# A minibinder at the phenylalanine patch of a Clostridium innocuum aminotransferase

A phenylalanine near the target's C-terminus sits among side chains from the binder's third and fourth helices. The target is an aminotransferase class I/II-fold pyridoxal phosphate-dependent enzyme from Clostridium innocuum, possibly a single domain of it, and the binder is a helical miniprotein of 63 residues. Every structure and binding effect here is computed; nothing is measured.

Target sequence: MDGGEGLAEGFEPLHQCQQKTAQHYLKTQLPELHAVESQATYLLWIDCHVLHPFVDQFCDFLHKEHGLLVSKGSAYGKSGEDFIRINIACPNALMRTGLKRLSKGYRAFTKQFSECR

Starting binder: MSDEERYKRMTLAKGFSEEEAEEGARELKEALDSGNFEMFKRVMKKYPGLFEALLADQAAAAN

Predicted complex (target, then binder):
């Protein structure tokens, strides 16, 4: 599918741009979680090991409390248990909304365990 | 160092007694090893500040 610079650029740059946007957002707004590049350009894998072993509970919380459905990495066995997957084959504005929900959901999830000031 | 010893040090660093830290470490280890989220929530309420220490420890172990 790499038939020329223009063709490859037209297909790959859209998802690469979304990947870069998501990575930048996480680095600046949610540095505790780490986006990893995946071989599938439509998918964003996020390392949530700081929440180990409760990443599945985090996913359930995101869905129930913040309306954000992510794929549980645990579906791929023990090696994936600390990862979540987000489909970024969507308009940029929708992706940014999802990233904001992810950030707010993470803060709300961890606030359950934080000492009150 | 063992996980339990690390958890004890975390608990001590938050100002709990030696006895409290020994119990807290045992409870935290059990919750994490078993994946018992309800138990984990109870442990974190029992030992205010312990979650922040655990979060920092897990982040420092980041690959």
């Amino acid at each position: 599918m790499d038939g020329g610079e223009g063709l490859a650029e037209g297909f790959e740059p859209l998802h690469q741009c979304q990947q870069k946007t998501a990575q930048h957002y996480l680095k600046t707004q949610l540095p505790e979680l780490h986006a990893v590049e995946s071989q599938a350009t439509y998918l964003l894998w996020i390392d949530c090991h700081v929440l180990h072993p409760f990443v599945d509970q985090f996913c359930d919380f995101l869905h129930k409390e913040h309306g954000l459905l992510v794929s549980k990495g645990s579906a791929y066995g023990k090696s994936g248990e600390d990862f979540i997957r987000i489909n970024i084959a969507c308009p940029n504005a929708l992706m940014r909304t999802g990233l904001k929900r992810l950030s707010k959901g993470y803060r709300a999830f961890t606030k359950q365990f934080s000492e009150c000031r | 160092m063992s996980d339990e010893e690390r958890y004890k040090r975390m608990t001590l660093a938050k100002g709990f007694s030696e006895e409290e830290a020994e119990e807290g470490a045992r409870e935290l280890k059990e919750a994490l090893d078993s994946g018992n989220f309800e138990m984990f929530k109870r442990v974190m309420k029992k030992y205010p500040g312990l979650f922040e220490a655990l979060l920092a420890d897990q982040a420092a172990a980041a690959n």

At the start, binder Phe37, Phe40, Lys41, Met44 and Phe51 surround that phenylalanine, target Phe113. The site extends across target Phe109 and Phe54 to a stretch running from His49 to Pro53. Each variant carries one substitution and is compared with the parent, the best design so far.

## The edges of the interface

The first variant has valine in place of Leu55, a residue of binder helix 4 that rests against target Val50. In the prediction it behaves as a compromised binder, and leucine stays. Valine still meets Val50, so the partner is unchanged. Its shorter side chain may cover that partner less well, and its beta branch is less suited to a helix.

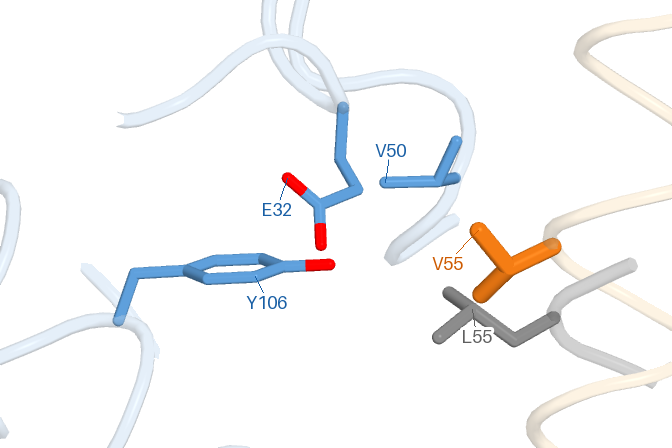
Valine in place of binder Leu55, with the old side chain gray, the new one orange, and target Glu32, Val50 and Tyr106 blue. Each close-up shows one of several predicted models, with close polar atoms joined by dashes; only those that persist from model to model count as bonds in the text.

On binder helix 2, phenylalanine goes in place of Leu32, which lies against target Pro53 and Phe54. As modelled, this likely disfavors complex formation, so the parent stands. The ring keeps both partners, but the backbone hydrogen bond from binder Gln58 to target His49 disappears. The extra bulk may shift the binder enough to disturb helix 4.

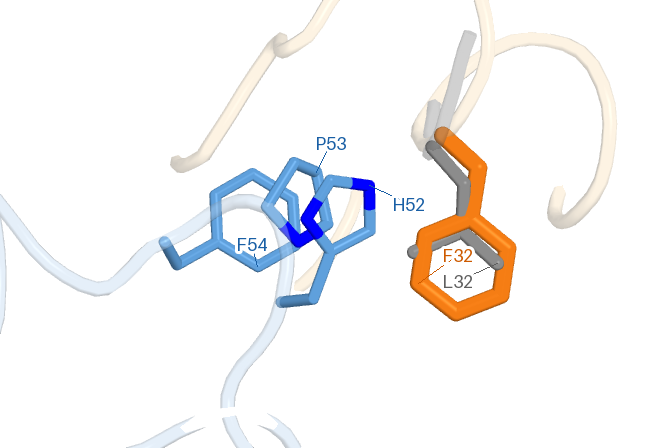
Phenylalanine in place of binder Leu32, beside target His52, Pro53 and Phe54.

Next is aspartate in place of Asn36, a binder loop residue that only grazes target Phe54. The change is predicted to be neutral for binding and is not carried forward. Aspartate stays just as far out on the margin, where a side chain of similar shape can probably carry a charge at little cost.

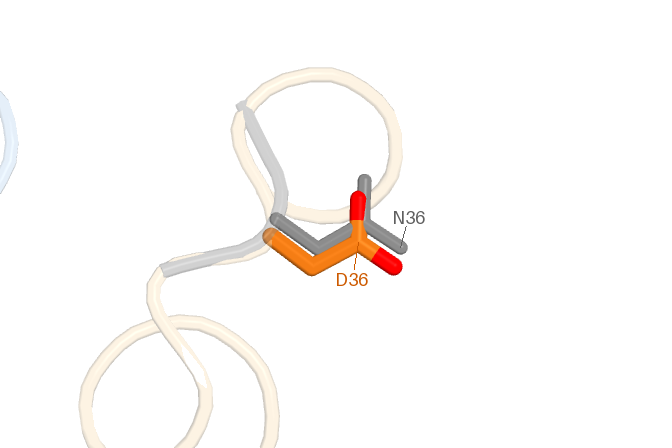
Aspartate in place of binder Asn36, with no target residue near enough to be drawn.

## Helix 3 and the aromatic patch

Arginine goes in place of binder Phe37, whose ring contacts target Phe54, Gln57, Phe109 and Phe113. So, against the parent, this variant is predicted to bind far more weakly, and it is dropped. No reliable bound arrangement emerges, which leaves no new contacts to read. A likely cause is the cost of burying a charged group among the target's phenylalanines.

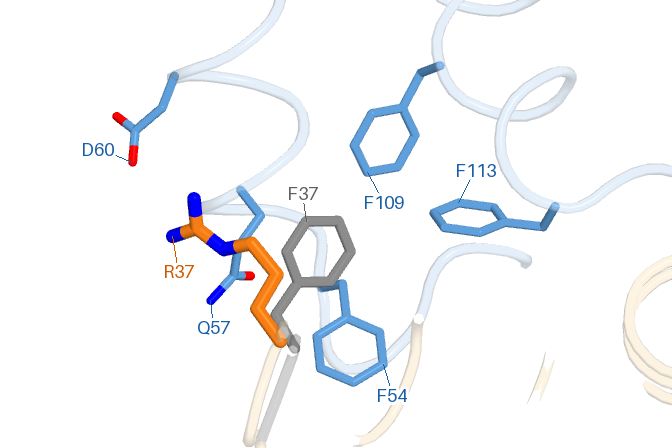
Arginine in place of binder Phe37, laid onto the parent's pose, with target Phe54, Gln57, Asp60, Phe109 and Phe113.

Valine in place of Phe37 puts a small hydrocarbon where the ring spans that same patch. With valine present, predicted binding appears diminished, and the parent is kept. Valine reaches target Phe54 and Phe113 but loses Gln57 and Phe109. Binder Lys41 gains contact and a hydrogen bond with target Gln112, apparently too little to make up for the lost coverage.

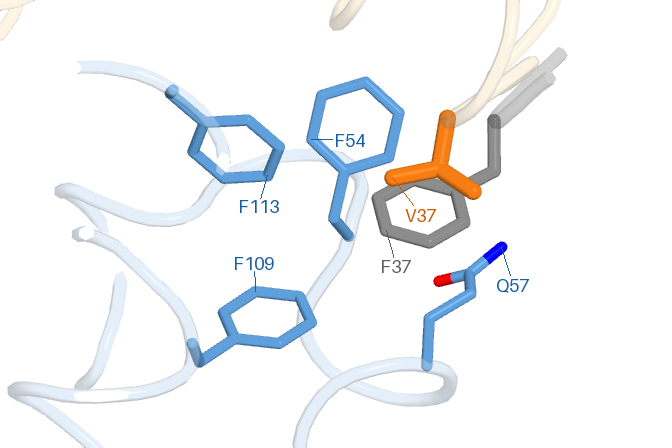
Valine in place of binder Phe37, with target Phe54, Gln57, Phe109 and Phe113.

One turn along the binder helix comes proline in place of Phe40, which touches both Phe54 and Phe113 of the target. My read of the prediction is that this is probably a large loss in affinity, and Phe40 stays. The variant cannot be placed on the target with confidence. Proline removes the aromatic ring along with a backbone hydrogen bond donor, so it may damage both the contact surface and the helix that carries it.

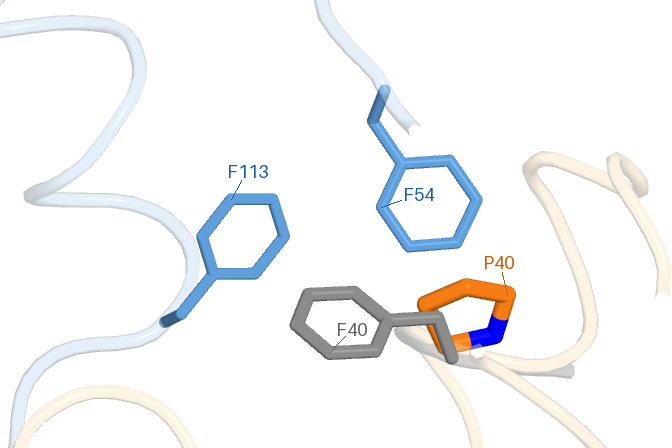
Proline in place of binder Phe40, laid onto the parent's pose, with target Phe54 and Phe113.

## Along the face of helices 3 and 4

On binder helix 4, arginine goes in place of Gln58. The glutamine leans on target Val50, hydrogen bonds to the backbone of His52, and bonds through its own backbone to His49. The variant behaves as an improved binder in the prediction and becomes the parent. Arg58 hydrogen bonds to the backbones of both Val50 and His52 and lies against both residues, although the His49 bond is absent from this model. Its long side chain ends in several hydrogen bond donors, which plausibly suit the carbonyls left exposed where a target helix gives way to a loop.

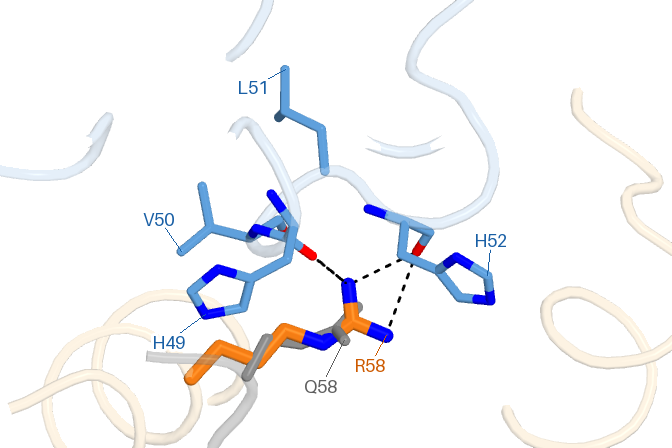
Arginine in place of binder Gln58, with target His49, Val50, Leu51 and His52.

With Arg58 carried forward, the next substitution is lysine in place of Met44, a helix 3 residue in contact with target Phe113. This change is predicted to hurt binding, so methionine stays. Lysine gives up the Phe113 contact and only skims target Phe109, Thr110, Lys111 and Gln112. Both side chains are long and flexible, but the charged tip of lysine probably prefers water to this nonpolar surface.

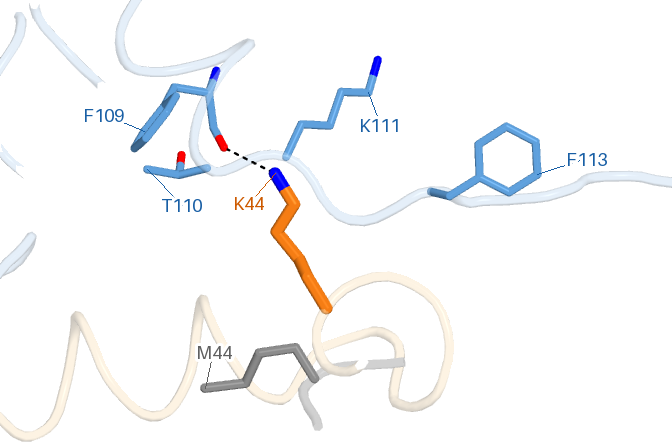
Lysine in place of binder Met44, with target Phe109, Thr110, Lys111 and Phe113.

Asparagine goes in place of Glu52 on binder helix 4. In the parent, the glutamate touches target Ser114 and hydrogen bonds both to it and to the backbone of Glu115. Set side by side, variant and parent are expected to bind about the same, and the parent is retained. Asparagine loses the hydrogen bonds and scarcely reaches Ser114, while binder Leu32 slips off target Pro53. These polar bonds may be worth little because water can readily replace them.

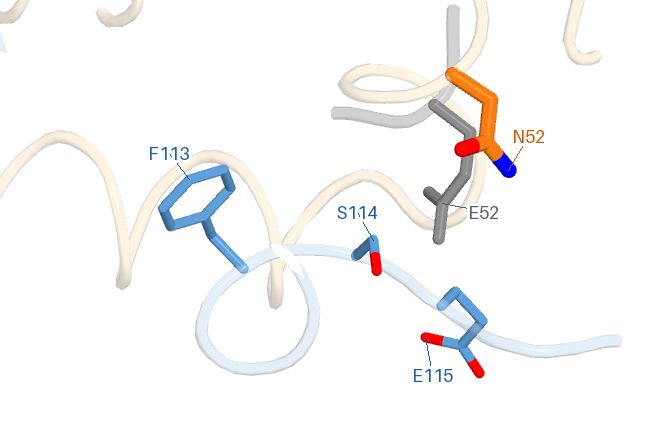
Asparagine in place of binder Glu52, with target Phe113, Ser114 and Glu115.

Back on helix 3, isoleucine goes in place of Phe40, the binder ring that bridges target Phe54 and Phe113. In its presence, modelled binding appears greatly diminished, and the substitution is dropped. Isoleucine holds only Phe54. Elsewhere, binder Lys41 loses target Phe113, binder Phe51 loses target Thr110, and binder Glu52 no longer sits snugly against target Ser114. Hydrophobic character alone seems insufficient here; the reach and flat face of the ring may seat this whole side of the interface.

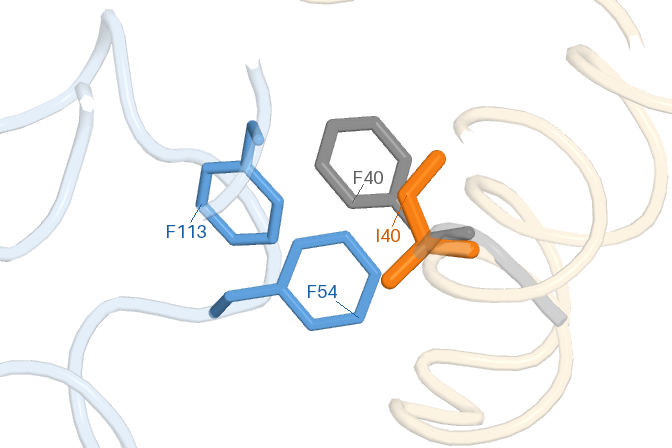
Isoleucine in place of binder Phe40, with target Phe54 and Phe113.

The next variant has leucine in place of binder Arg58, which lies along target Val50 and His52 and bonds to their backbones. I read the computed result as a probable large loss in affinity, so arginine remains. The model yields no trustworthy placement of the binder. Leucine's side chain cannot donate hydrogen bonds, which could leave the target backbone without a partner, though there are no contacts to confirm this.

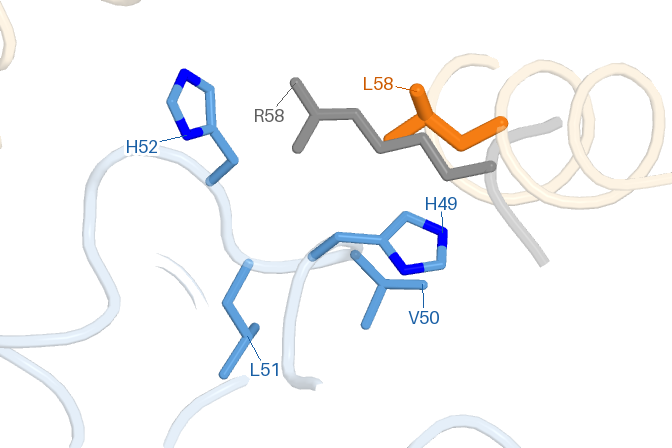
Leucine in place of binder Arg58, with target His49, Val50, Leu51 and His52.

Valine goes in place of Phe51, a ring on binder helix 4 that covers target Thr110 and Phe113. By prediction this likely disfavors complex formation, and the parent stands. Valine keeps Phe113 but loses Thr110, while a new contact appears between binder Ala59 and target Glu32. The side chain is probably too short to span both original partners.

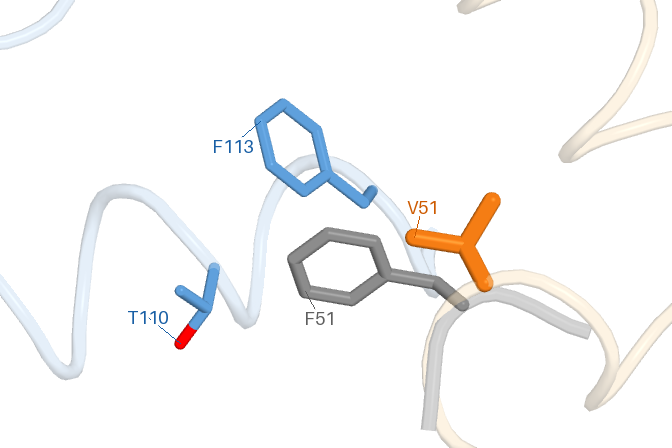
Valine in place of binder Phe51, with target Thr110 and Phe113.

Leucine in place of Phe51 alters the same contact with target Thr110 and Phe113. The change is computed to be about neutral for binding, and phenylalanine is kept. Leucine reaches both partners, although binder Leu32 loses target Pro53 and binder Glu52 loses its contact and hydrogen bond with target Ser114. Taken with the valine result, this suggests that position 51 needs nonpolar reach more than aromaticity. It also supports the idea that the Ser114 bond is dispensable.

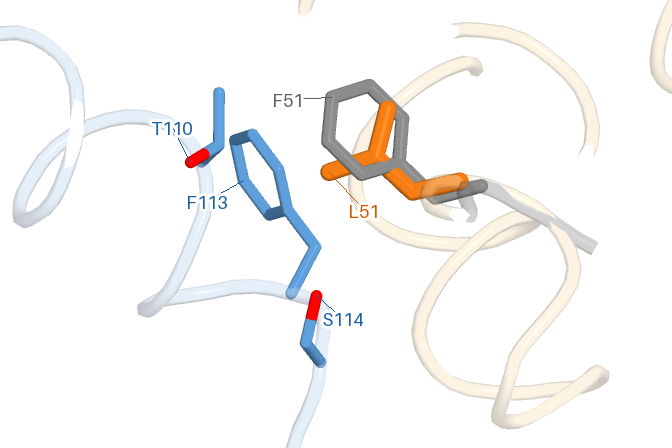
Leucine in place of binder Phe51, with target Thr110, Phe113 and Ser114.

Lysine goes in place of binder Arg58, the hydrogen bond partner of the target backbone at Val50 and His52. Against the parent, then, the variant is predicted to bind more weakly, and it is set aside. Lysine still touches Val50 and bonds to the His52 backbone, but it loses the Val50 hydrogen bond and the close fit against His52. Positive charge is apparently not enough. The broad guanidinium group of arginine can probably bridge backbone sites that a single amino group cannot.

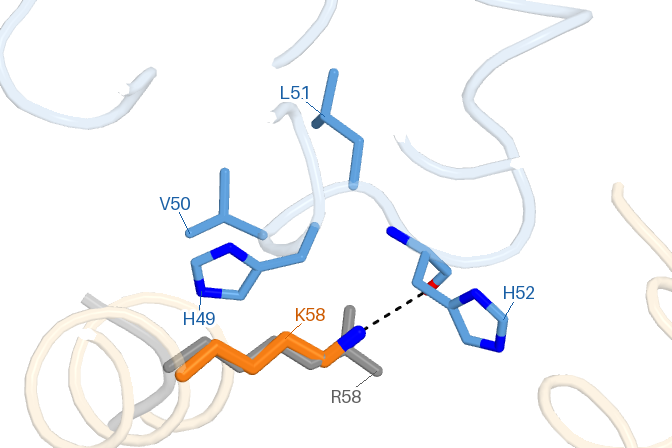
Lysine in place of binder Arg58, with target His49, Val50, Leu51 and His52.

## Around target Phe54

Methionine goes in place of Phe37, the binder ring set against target Phe54, Gln57, Phe109 and Phe113. With methionine present, predicted binding appears enhanced, and this variant becomes the parent. Met37 keeps all of the ring's partners, and binder Lys41 gains contact and a hydrogen bond with target Gln112. Binder Leu32 eases away from target Pro53, and binder Glu52 sits less closely against target Ser114. The valine variant also gains the Gln112 bond, so that bond alone does not ensure improvement. Methionine may be flexible enough to allow it while remaining long enough to cover the patch.

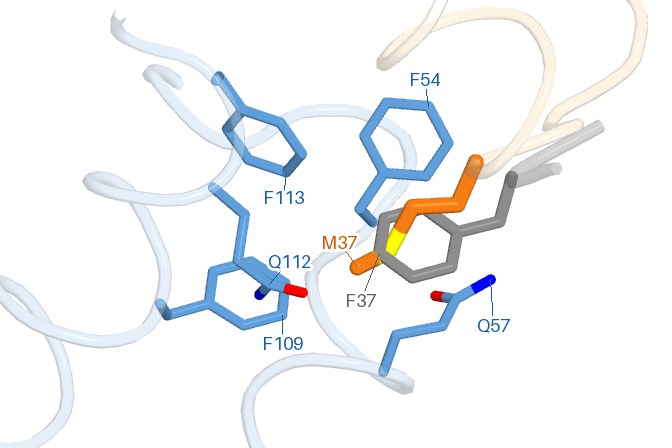
Methionine in place of binder Phe37, with target Phe54, Gln57, Phe109, Gln112 and Phe113.

Tryptophan goes in place of binder Leu32, which in this parent only brushes target His52, Pro53 and Phe54. My read is that predicted affinity probably falls sharply, and leucine stays. Tryptophan settles against His52 and Pro53, and binder Arg58 gains contact with target His49 and a hydrogen bond to its backbone. These added contacts do not explain the loss. As with phenylalanine at this position, a bulky ring may strain the binder's fold or its seating on the target.

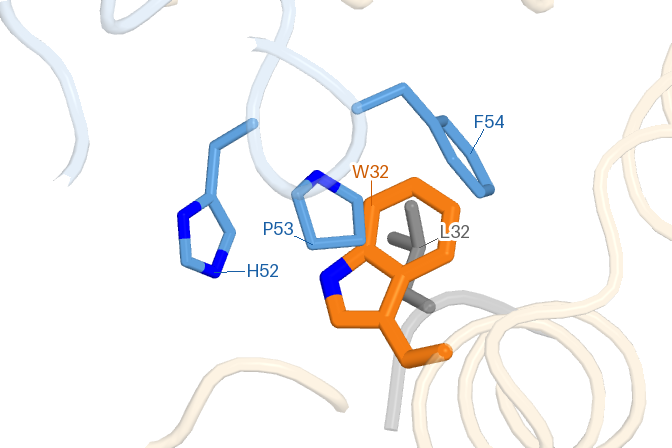
Tryptophan in place of binder Leu32, with target His52, Pro53 and Phe54.

## The whole interface

The best design carries arginine in place of Gln58 and methionine in place of Phe37. It is predicted to bind far better than the starting design, and its interface is modelled with confidence, including a backbone hydrogen bond from binder Arg58 to target His49.

Final binder: MSDEERYKRMTLAKGFSEEEAEEGARELKEALDSGNMEMFKRVMKKYPGLFEALLADRAAAAN

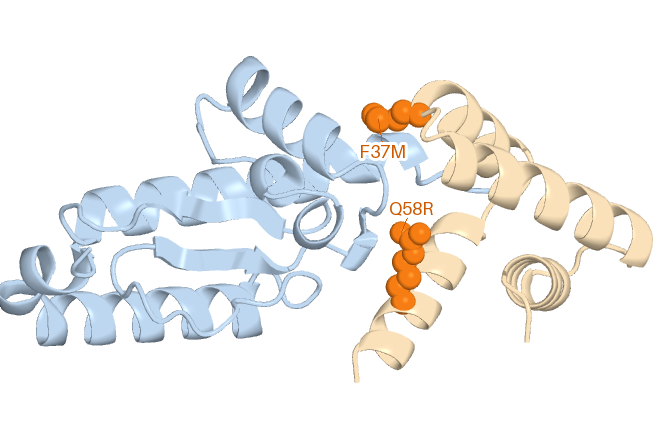
The final complex, with the target pale blue, the binder pale orange, and the substituted side chains Met37 and Arg58 as orange spheres.

The predictions favor a binder that covers target Phe54, Phe109 and Phe113 with uncharged side chains of sufficient reach. At binder position 37, methionine does best among those tried, ahead of phenylalanine. Position 40 favors its phenylalanine, position 44 favors methionine over lysine, and position 51 accepts phenylalanine or leucine. Around target Val50 and His52, the predictions favor leucine at binder position 55 and, at position 58, an arginine that can hydrogen bond to the target backbone. The peripheral positions 36 and 52 tolerate the polar substitutions tried.

The same predictions argue against positive charge at binder positions 37 and 44, and against short, beta-branched side chains at 37, 40, 51 and 55. They also disfavor proline within helix 3, large rings at position 32, and a side chain at position 58 that cannot donate hydrogen bonds.